The site on this DUF2147 domain-containing protein from Pseudomonadota posed a problem of mixed chemistry. It offered the edge of a β-strand, with backbone groups available for hydrogen bonding, amid acidic, basic and aromatic side chains. A binder had to cover that surface while compensating the polar groups it removed from water.

Target sequence: MKKHLLTALLVCATLPALAAPKDTVVRHFTAFSSDGENGWRAVIRNNRIELETIKGNEYHRRIPVKRLAYAKGVEFTGKTRFGEVTLNINSQRCRDHNGRMNEFTAKLYYRGKVVKGCAVRGAYGHAPT

Starting minibinder, 90 residues: QEERRRRLERNGRKELKKMLKEGGIPYKSITLKYTDNGELIALIVFPNGKTITATVYPTPDGDDVDMKFNYDENDEELKSIMRRLFRRRQ

The predicted pose of the binder on its target:
């Protein structure tokens, strides 16, 4: 019983290297495919996700998401009409297929698939170039 | 009920026109109709006679639209159109 309380306290104490000082927490992101073949794009704005997937031929606007921050990253989870979507963003530099370095890596979990990409801070209508 | 349906049809048509314009995709017509099951289906006809369809849904908050497109995935021209619809810079 007490081991679980101690473990929980240690986990809480190791939160979150991704979180800068409170005033600088990144809450808006643009994530996109990095390989040029599996085109997808996700925008996080105001606790919502805008999602475009080529595989599902789907376009979703303003899907509510829950934010979960952890040591080196953040996850956003929501539900489209077709299932749960999770966007995982990690504080690791990411080179996209155009050779550009991006601030974050990204993984999109949706409809039983995982696809990789990059992300930048800020909500944009298209992938930053 | 009828206002909700009309609103979805207007919003669906508006969003489709916006997507096609932003993608630089010429089209001949866009027709939206409700099926017997209550789904809103858009038929998009291109100048060469090829088509795609989209099922149009309200977003969870009801103010916008979500879409699911259906097209011949073996048709390279339609695949190219779909890539441009999604405003990608690949």
């Amino acid at each position: 019983m007490k081991k679980h309380l101690l473990t929980a306290l240690l986990v809480c104490a190791t939160l979150p290297a991704l979180a800068a000082p409170k005033d600088t927490v990144v809450r808006h992101f643009t994530a996109f495919s990095s390989d040029g073949e599996n085109g997808w794009r996700a925008v996080i704005r105001n606790n919502r996700i805008e999602l475009e997937t080529i595989k599902g031929n789907e376009y979703h606007r303003r899907i509510p998401v829950k934010r979960l921050a952890y040591a080196k990253g953040v996850e956003f989870t929501g539900k489209t009409r077709f299932g749960e979507v999770t966007l995982n963003i990690n504080s690791q530099r990411c080179r996209d297929h155009n050779g550009r370095m991006n601030e974050f890596t990204a993984k999109l979990y949706y409809r039983g698939k995982v696809v990789k990409g990059c992300a930048v801070r800020g909500a944009y209508g298209h992938a930053p170039t | 009920q009828e206002e909700r349906r009309r609103r979805l049809e207007r919003n669906g048509r508006k969003e489709l026109k916006k997507m096609l314009k932003e993608g630089g995709i010429p089209y001949k017509s866009i027709t939206l109709k409700y099926t017997d099951n209550g789904e809103l289906i858009a038929l998009i006809v291109f100048p060469n006679g090829k088509t795609i369809t989209a099922t149009v849904y309200p977003t969870p908050d009801g103010d916008d639209v979500d879409m699911k497109f259906n097209y011949d995935e073996n048709d390279e021209e339609l695949k190219s159109i779909m890539r441009r619809l999604f405003r990608r810079r690949q």

Nothing here was measured: the structures were predicted, and every judgment of binding was inferred from them.

In the starting model, the binder's fourth strand paired with the target's edge, with binder M67 and F69 making backbone hydrogen bonds to target Y59 and N57. The binder's first helix lay against target Y59, its third strand reached target R81 and F82, and its C-terminal loop rested near target E52. Each design was built on and compared with the working design, the best up to that point.

The first design made the change K68Y in the fourth strand. The lysine had hydrogen-bonded to the backbone of target G56 and lain against E58 and F82, close to the like charge of R111. The change was predicted to diminish binding. No reliable pose emerged, so the tyrosine's contacts were unknown. Possibly a rigid ring could not follow the flexible lysine's path to the target backbone.

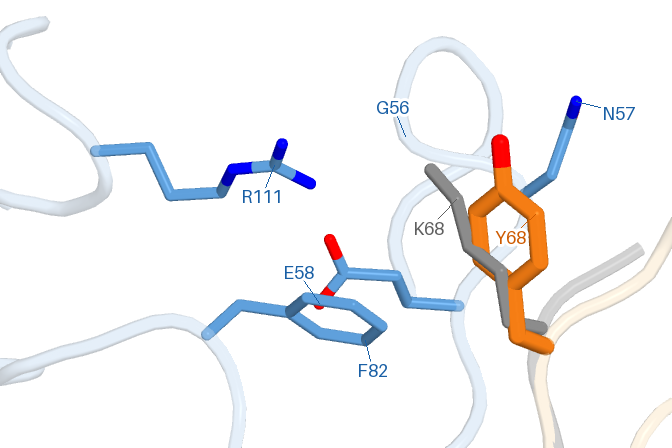
K68Y near target G56, E58, F82 and R111, with the old side chain in gray, the new one in orange and target residues in blue. Here and below, any dashes link polar atoms that lie close in one sampled model; a bond that most other predictions lack is treated as absent in the text.

Next door, M67L replaced a residue that met target Y59 through a backbone hydrogen bond. Predicted binding stayed about the same, and methionine was retained. Leucine preserved the bond and added packing against Y59, apparently to little effect.

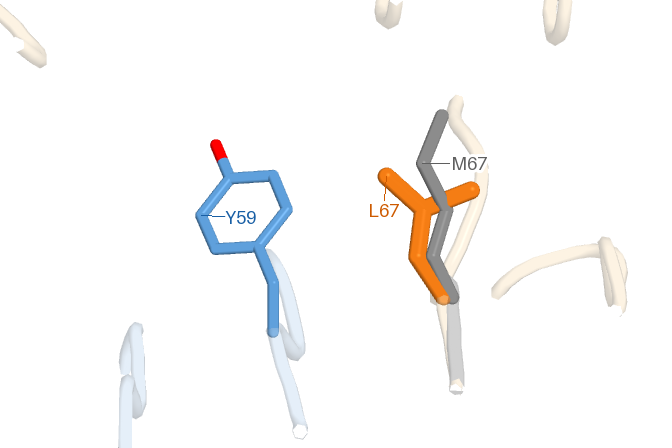
M67L beside target Y59.

M19Q and F86R came together. Binder M19, in the first helix, had touched target Y59, while F86, in the C-terminal loop, had rested on target E52, T53, N57 and E58. The pair was predicted to diminish binding, and the binder could not be placed with confidence. Both changes made a hydrophobic contact residue polar, so either could have been responsible.

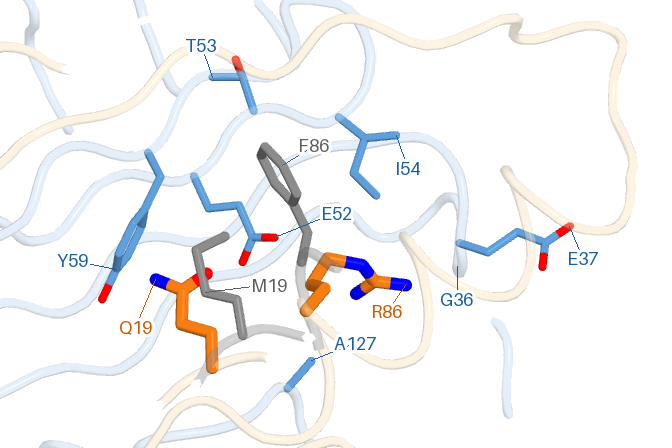
F86R and M19Q with target E52, T53, I54 and Y59.

F86M exchanged that same ring, lying across target E52 and its neighbors, for a flexible nonpolar chain. This too was predicted to diminish binding. There was no dependable pose to inspect, but the result suggested that hydrophobicity alone could not replace the ring's broad, flat surface.

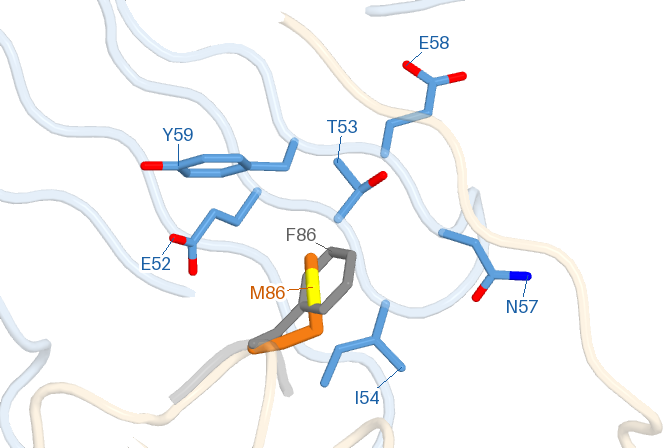
F86M among target E52, T53, I54, N57 and E58.

The next design combined D66T in the fourth strand with R88W in the C-terminal loop. The aspartate had contacted target H60 and hydrogen-bonded to the backbone of R61, whereas the arginine had only grazed target E52. Together the changes were predicted to boost binding greatly, and both entered the working design.

T66 now hydrogen-bonded to target H60 as well as packing against it, and W88 lay against target W40, R41 and I54. The pose also shifted. Binder V65 gained a backbone hydrogen bond to target R61, binder T59 replaced P60 against target I63, and binder D61 reached target P64. Threonine's preference for β-strands may have helped extend the pairing, while the other change supplied a large ring and removed a positive charge near target R41. This design could not separate those effects.

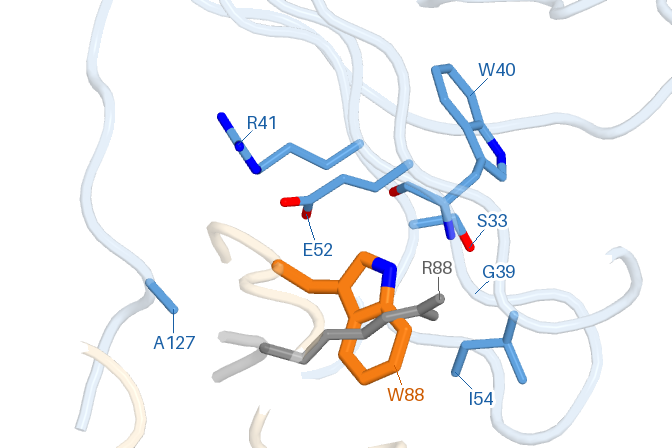
R88W with target W40, R41, E52 and I54.

In the second helix, M82Q altered a methionine that had scarcely reached target N57. A boost in binding was predicted, and the change was carried forward. Glutamine settled against N57, plausibly because an amide suited that polar neighbor better. Elsewhere, binder R87 gained contact with target G125, and binder W88 with target S34.

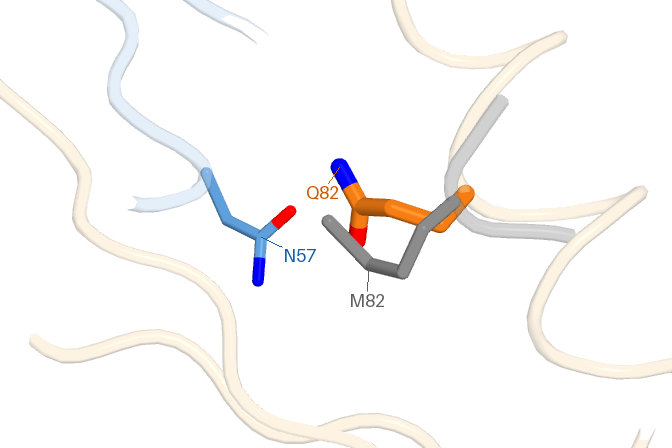
M82Q beside target N57.

Y57Q changed a tyrosine in the binder's third strand that had leaned on target R81 and F82. It was predicted to diminish binding, so tyrosine stayed. Glutamine still touched R81 but lost F82, and a new hydrogen bond from the backbone of binder P58 to target R81 evidently did not compensate. The ring probably mattered because it could pack against the arginine and the phenylalanine at once.

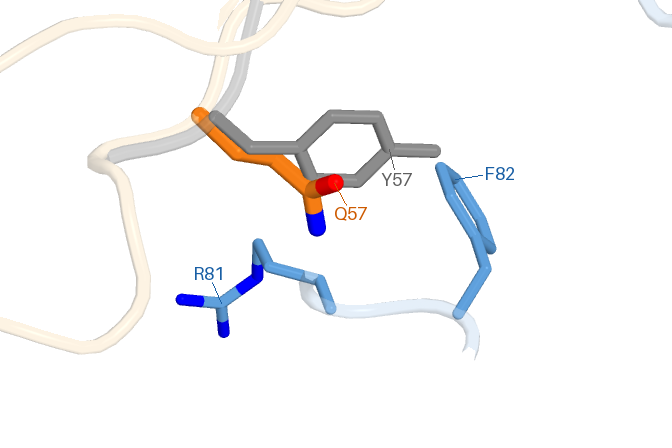
Y57Q with target R81 and F82.

P60E and D64W were made in the loop before the fourth strand. The proline had touched target T80, and the aspartate had formed salt bridges with target R61 and R62. Binding was predicted to diminish sharply. E60 only brushed target K79, T80 and R81, while W64 lay against R61 and R62 without being able to pair with their charges. Packing also disappeared between binder V65 and target R61, and between binder W88 and target S34. Lost charge pairing was a likely cause, although removing the proline could also have loosened the loop.

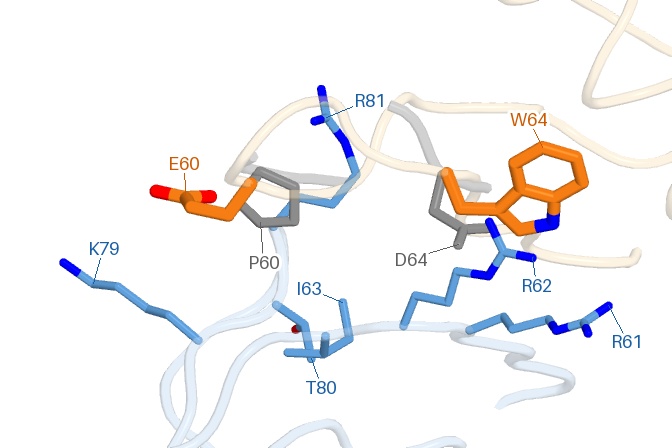
D64W and P60E with target R61, R62, K79, T80 and R81.

F86V put a small, branched side chain in place of the ring, which in the working design covered target E52, I54, N57 and E58. The change was predicted to diminish binding greatly. Valine reached only E52 and I54, and binder R87 lost contact with target G125. Valine seemed too short to span the patch.

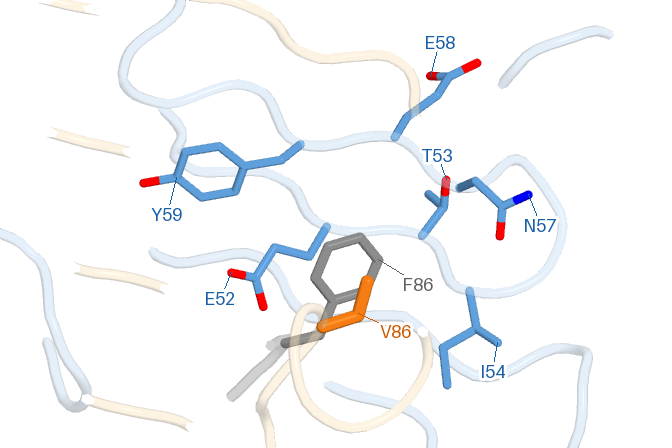
F86V among target E52, I54, N57 and E58.

Another design paired Y71I with F86N. Binder Y71, in a loop, had made only glancing contact with target N57, a residue that F86 also covered. Predicted binding was much diminished, and no trustworthy pose was found. The phenylalanine's broader contacts made its loss the likelier cause, but a contribution from Y71I could not be excluded.

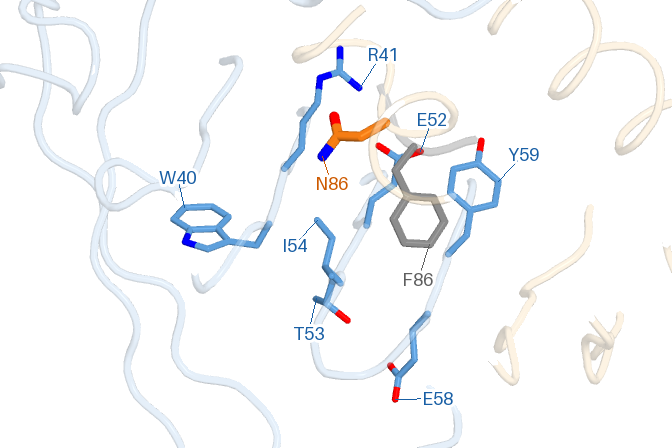
F86N with target W40, R41, E52, I54 and E58.

F86N was then combined with R87W. Beside the ring's patch, binder R87 had formed a salt bridge with target E50, hydrogen-bonded through its backbone to E52 and touched G125 and H126, despite the nearby positive charge of R41. These changes were predicted to diminish binding severely. N86 touched only target E52, and W87 lay against target G39, W40 and I54 instead of the arginine's partners. Binder D61 also lost its salt bridge with target R48. The new aromatic packing apparently could not offset these losses.

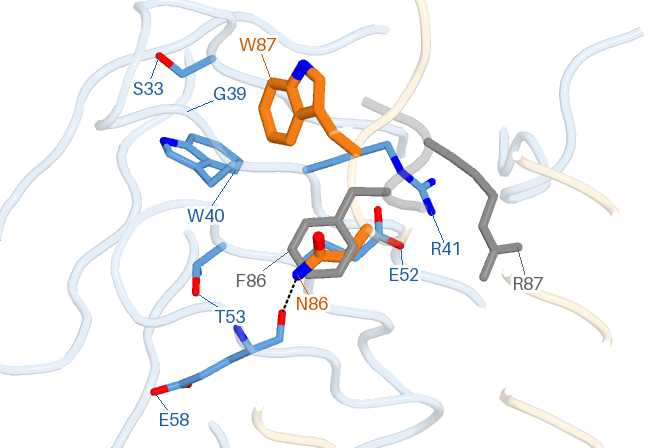
R87W and F86N with target G39, W40, R41 and E52.

On its own, F86N replaced the ring over target E52, I54, N57 and E58 with a short amide. It was predicted to diminish binding by a large margin. Only the E52 contact survived, while binder Q82 parted from target N57 and binder R87 from target G125. This change was therefore enough for a loss like those in the two preceding designs. Together with the methionine and valine results, it suggested that the ring both filled the patch and steadied its neighbors.

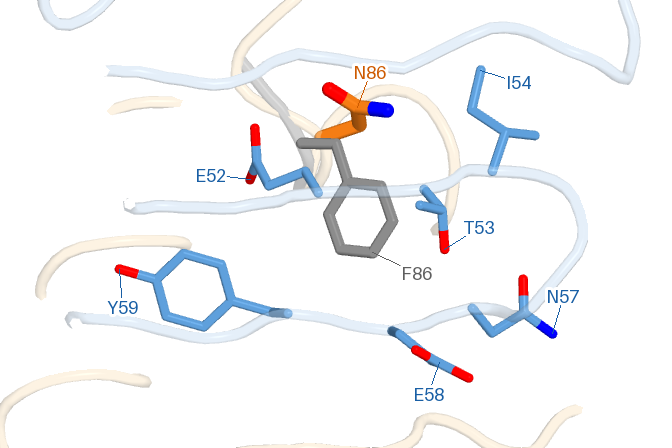
F86N among target E52, I54, N57 and E58.

M67F placed a ring at the strand position whose backbone bonded to target Y59. The change left predicted binding essentially level and was not adopted. Like leucine, phenylalanine kept the bond and added contact with Y59, suggesting that this position contributed mainly through its backbone.

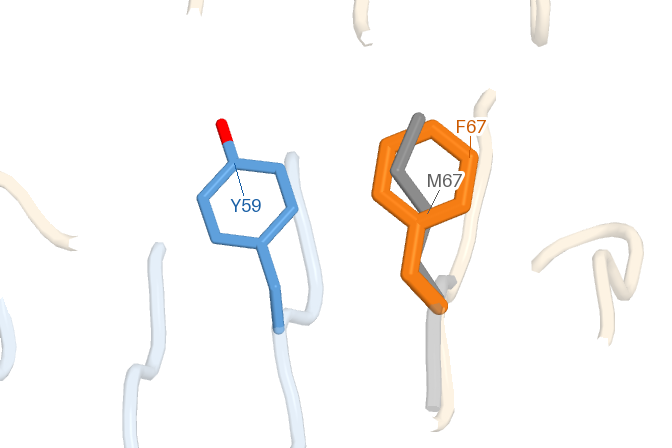
M67F beside target Y59.

Y71T and R87S altered the tyrosine that skimmed target N57 and the arginine that paired with target E50 and touched G125 and H126. The combination was predicted to diminish binding strongly. T71 had no consistent target contact, and S87 made only a backbone hydrogen bond to target H126, although binder Q82 gained a hydrogen bond to target N57. Losing the arginine's salt bridge and packing was the readiest explanation, but the tyrosine might also have supported the binder's own fold.

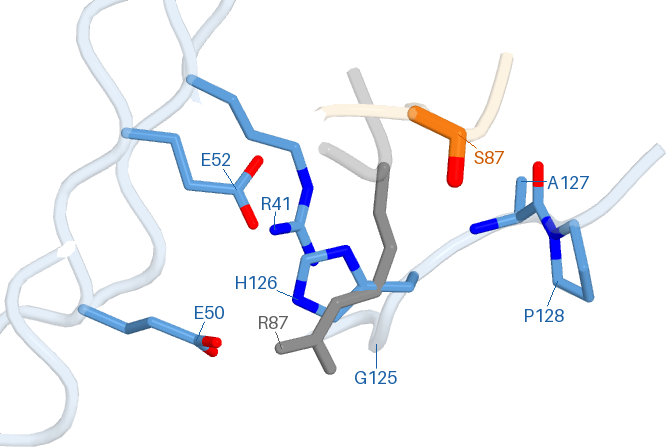
R87S with target R41, E50, E52, G125 and H126.

W88Q replaced the tryptophan that had hydrogen-bonded to the backbone of target S33 and lain against S34, R41 and I54. Binding was predicted to hold about steady, and the working design kept tryptophan. Glutamine made only faint contacts, and binder R87 lost target G125, so the contacts did not explain the tolerance. The earlier gain from D66T and R88W may thus have owed more to threonine, or to removing arginine, than to the indole ring.

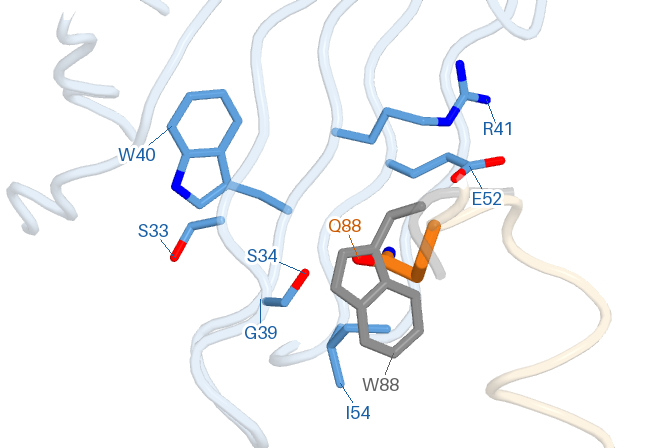
W88Q with target S33, S34, W40, R41 and I54.

K79R changed a lysine in the second helix that had just reached target E37. No appreciable difference in binding was predicted, and lysine remained. Arginine made no lasting contact with the target, consistent with a position at the margin of the interface.

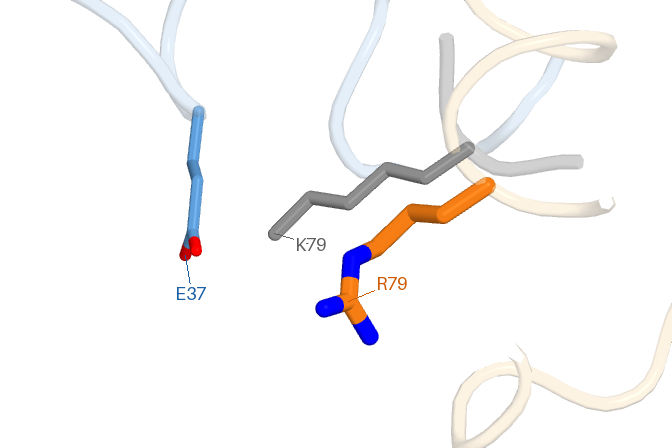
K79R near target E37.

The best design overall carried D66T, M82Q and R88W. Together these changes were predicted to boost binding greatly over the start, with a confidently modelled interface.

Final sequence: QEERRRRLERNGRKELKKMLKEGGIPYKSITLKYTDNGELIALIVFPNGKTITATVYPTPDGDDVTMKFNYDENDEELKSIQRRLFRWRQ

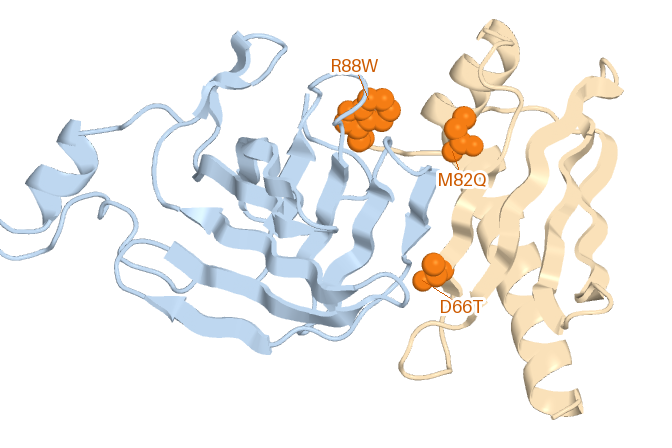
The final complex, with the target in pale blue, the binder in pale orange and the side chains changed by D66T, M82Q and R88W as orange spheres.

The predictions favored a binder that paired its backbone at positions 65, 67 and 69 with target R61, Y59 and N57, and flanked that strand with aromatic rings. The clearest preference was for phenylalanine at binder position 86, followed by tyrosine at 57 against target R81 and F82. Neutral polar side chains suited the polar edge: glutamine at 82 against target N57 and, probably, threonine at 66 against target H60. Charge pairing from binder D64 to target R61 and R62, and from binder R87 to target E50, also appeared worth preserving, though that evidence came only from combined changes. Binder positions 67, 79 and 88 tolerated the alternatives tried in place of their final residues. The predictions disfavored tyrosine in place of binder K68, designs that gave up those salt bridges, and above all a smaller, more flexible or polar side chain at 86.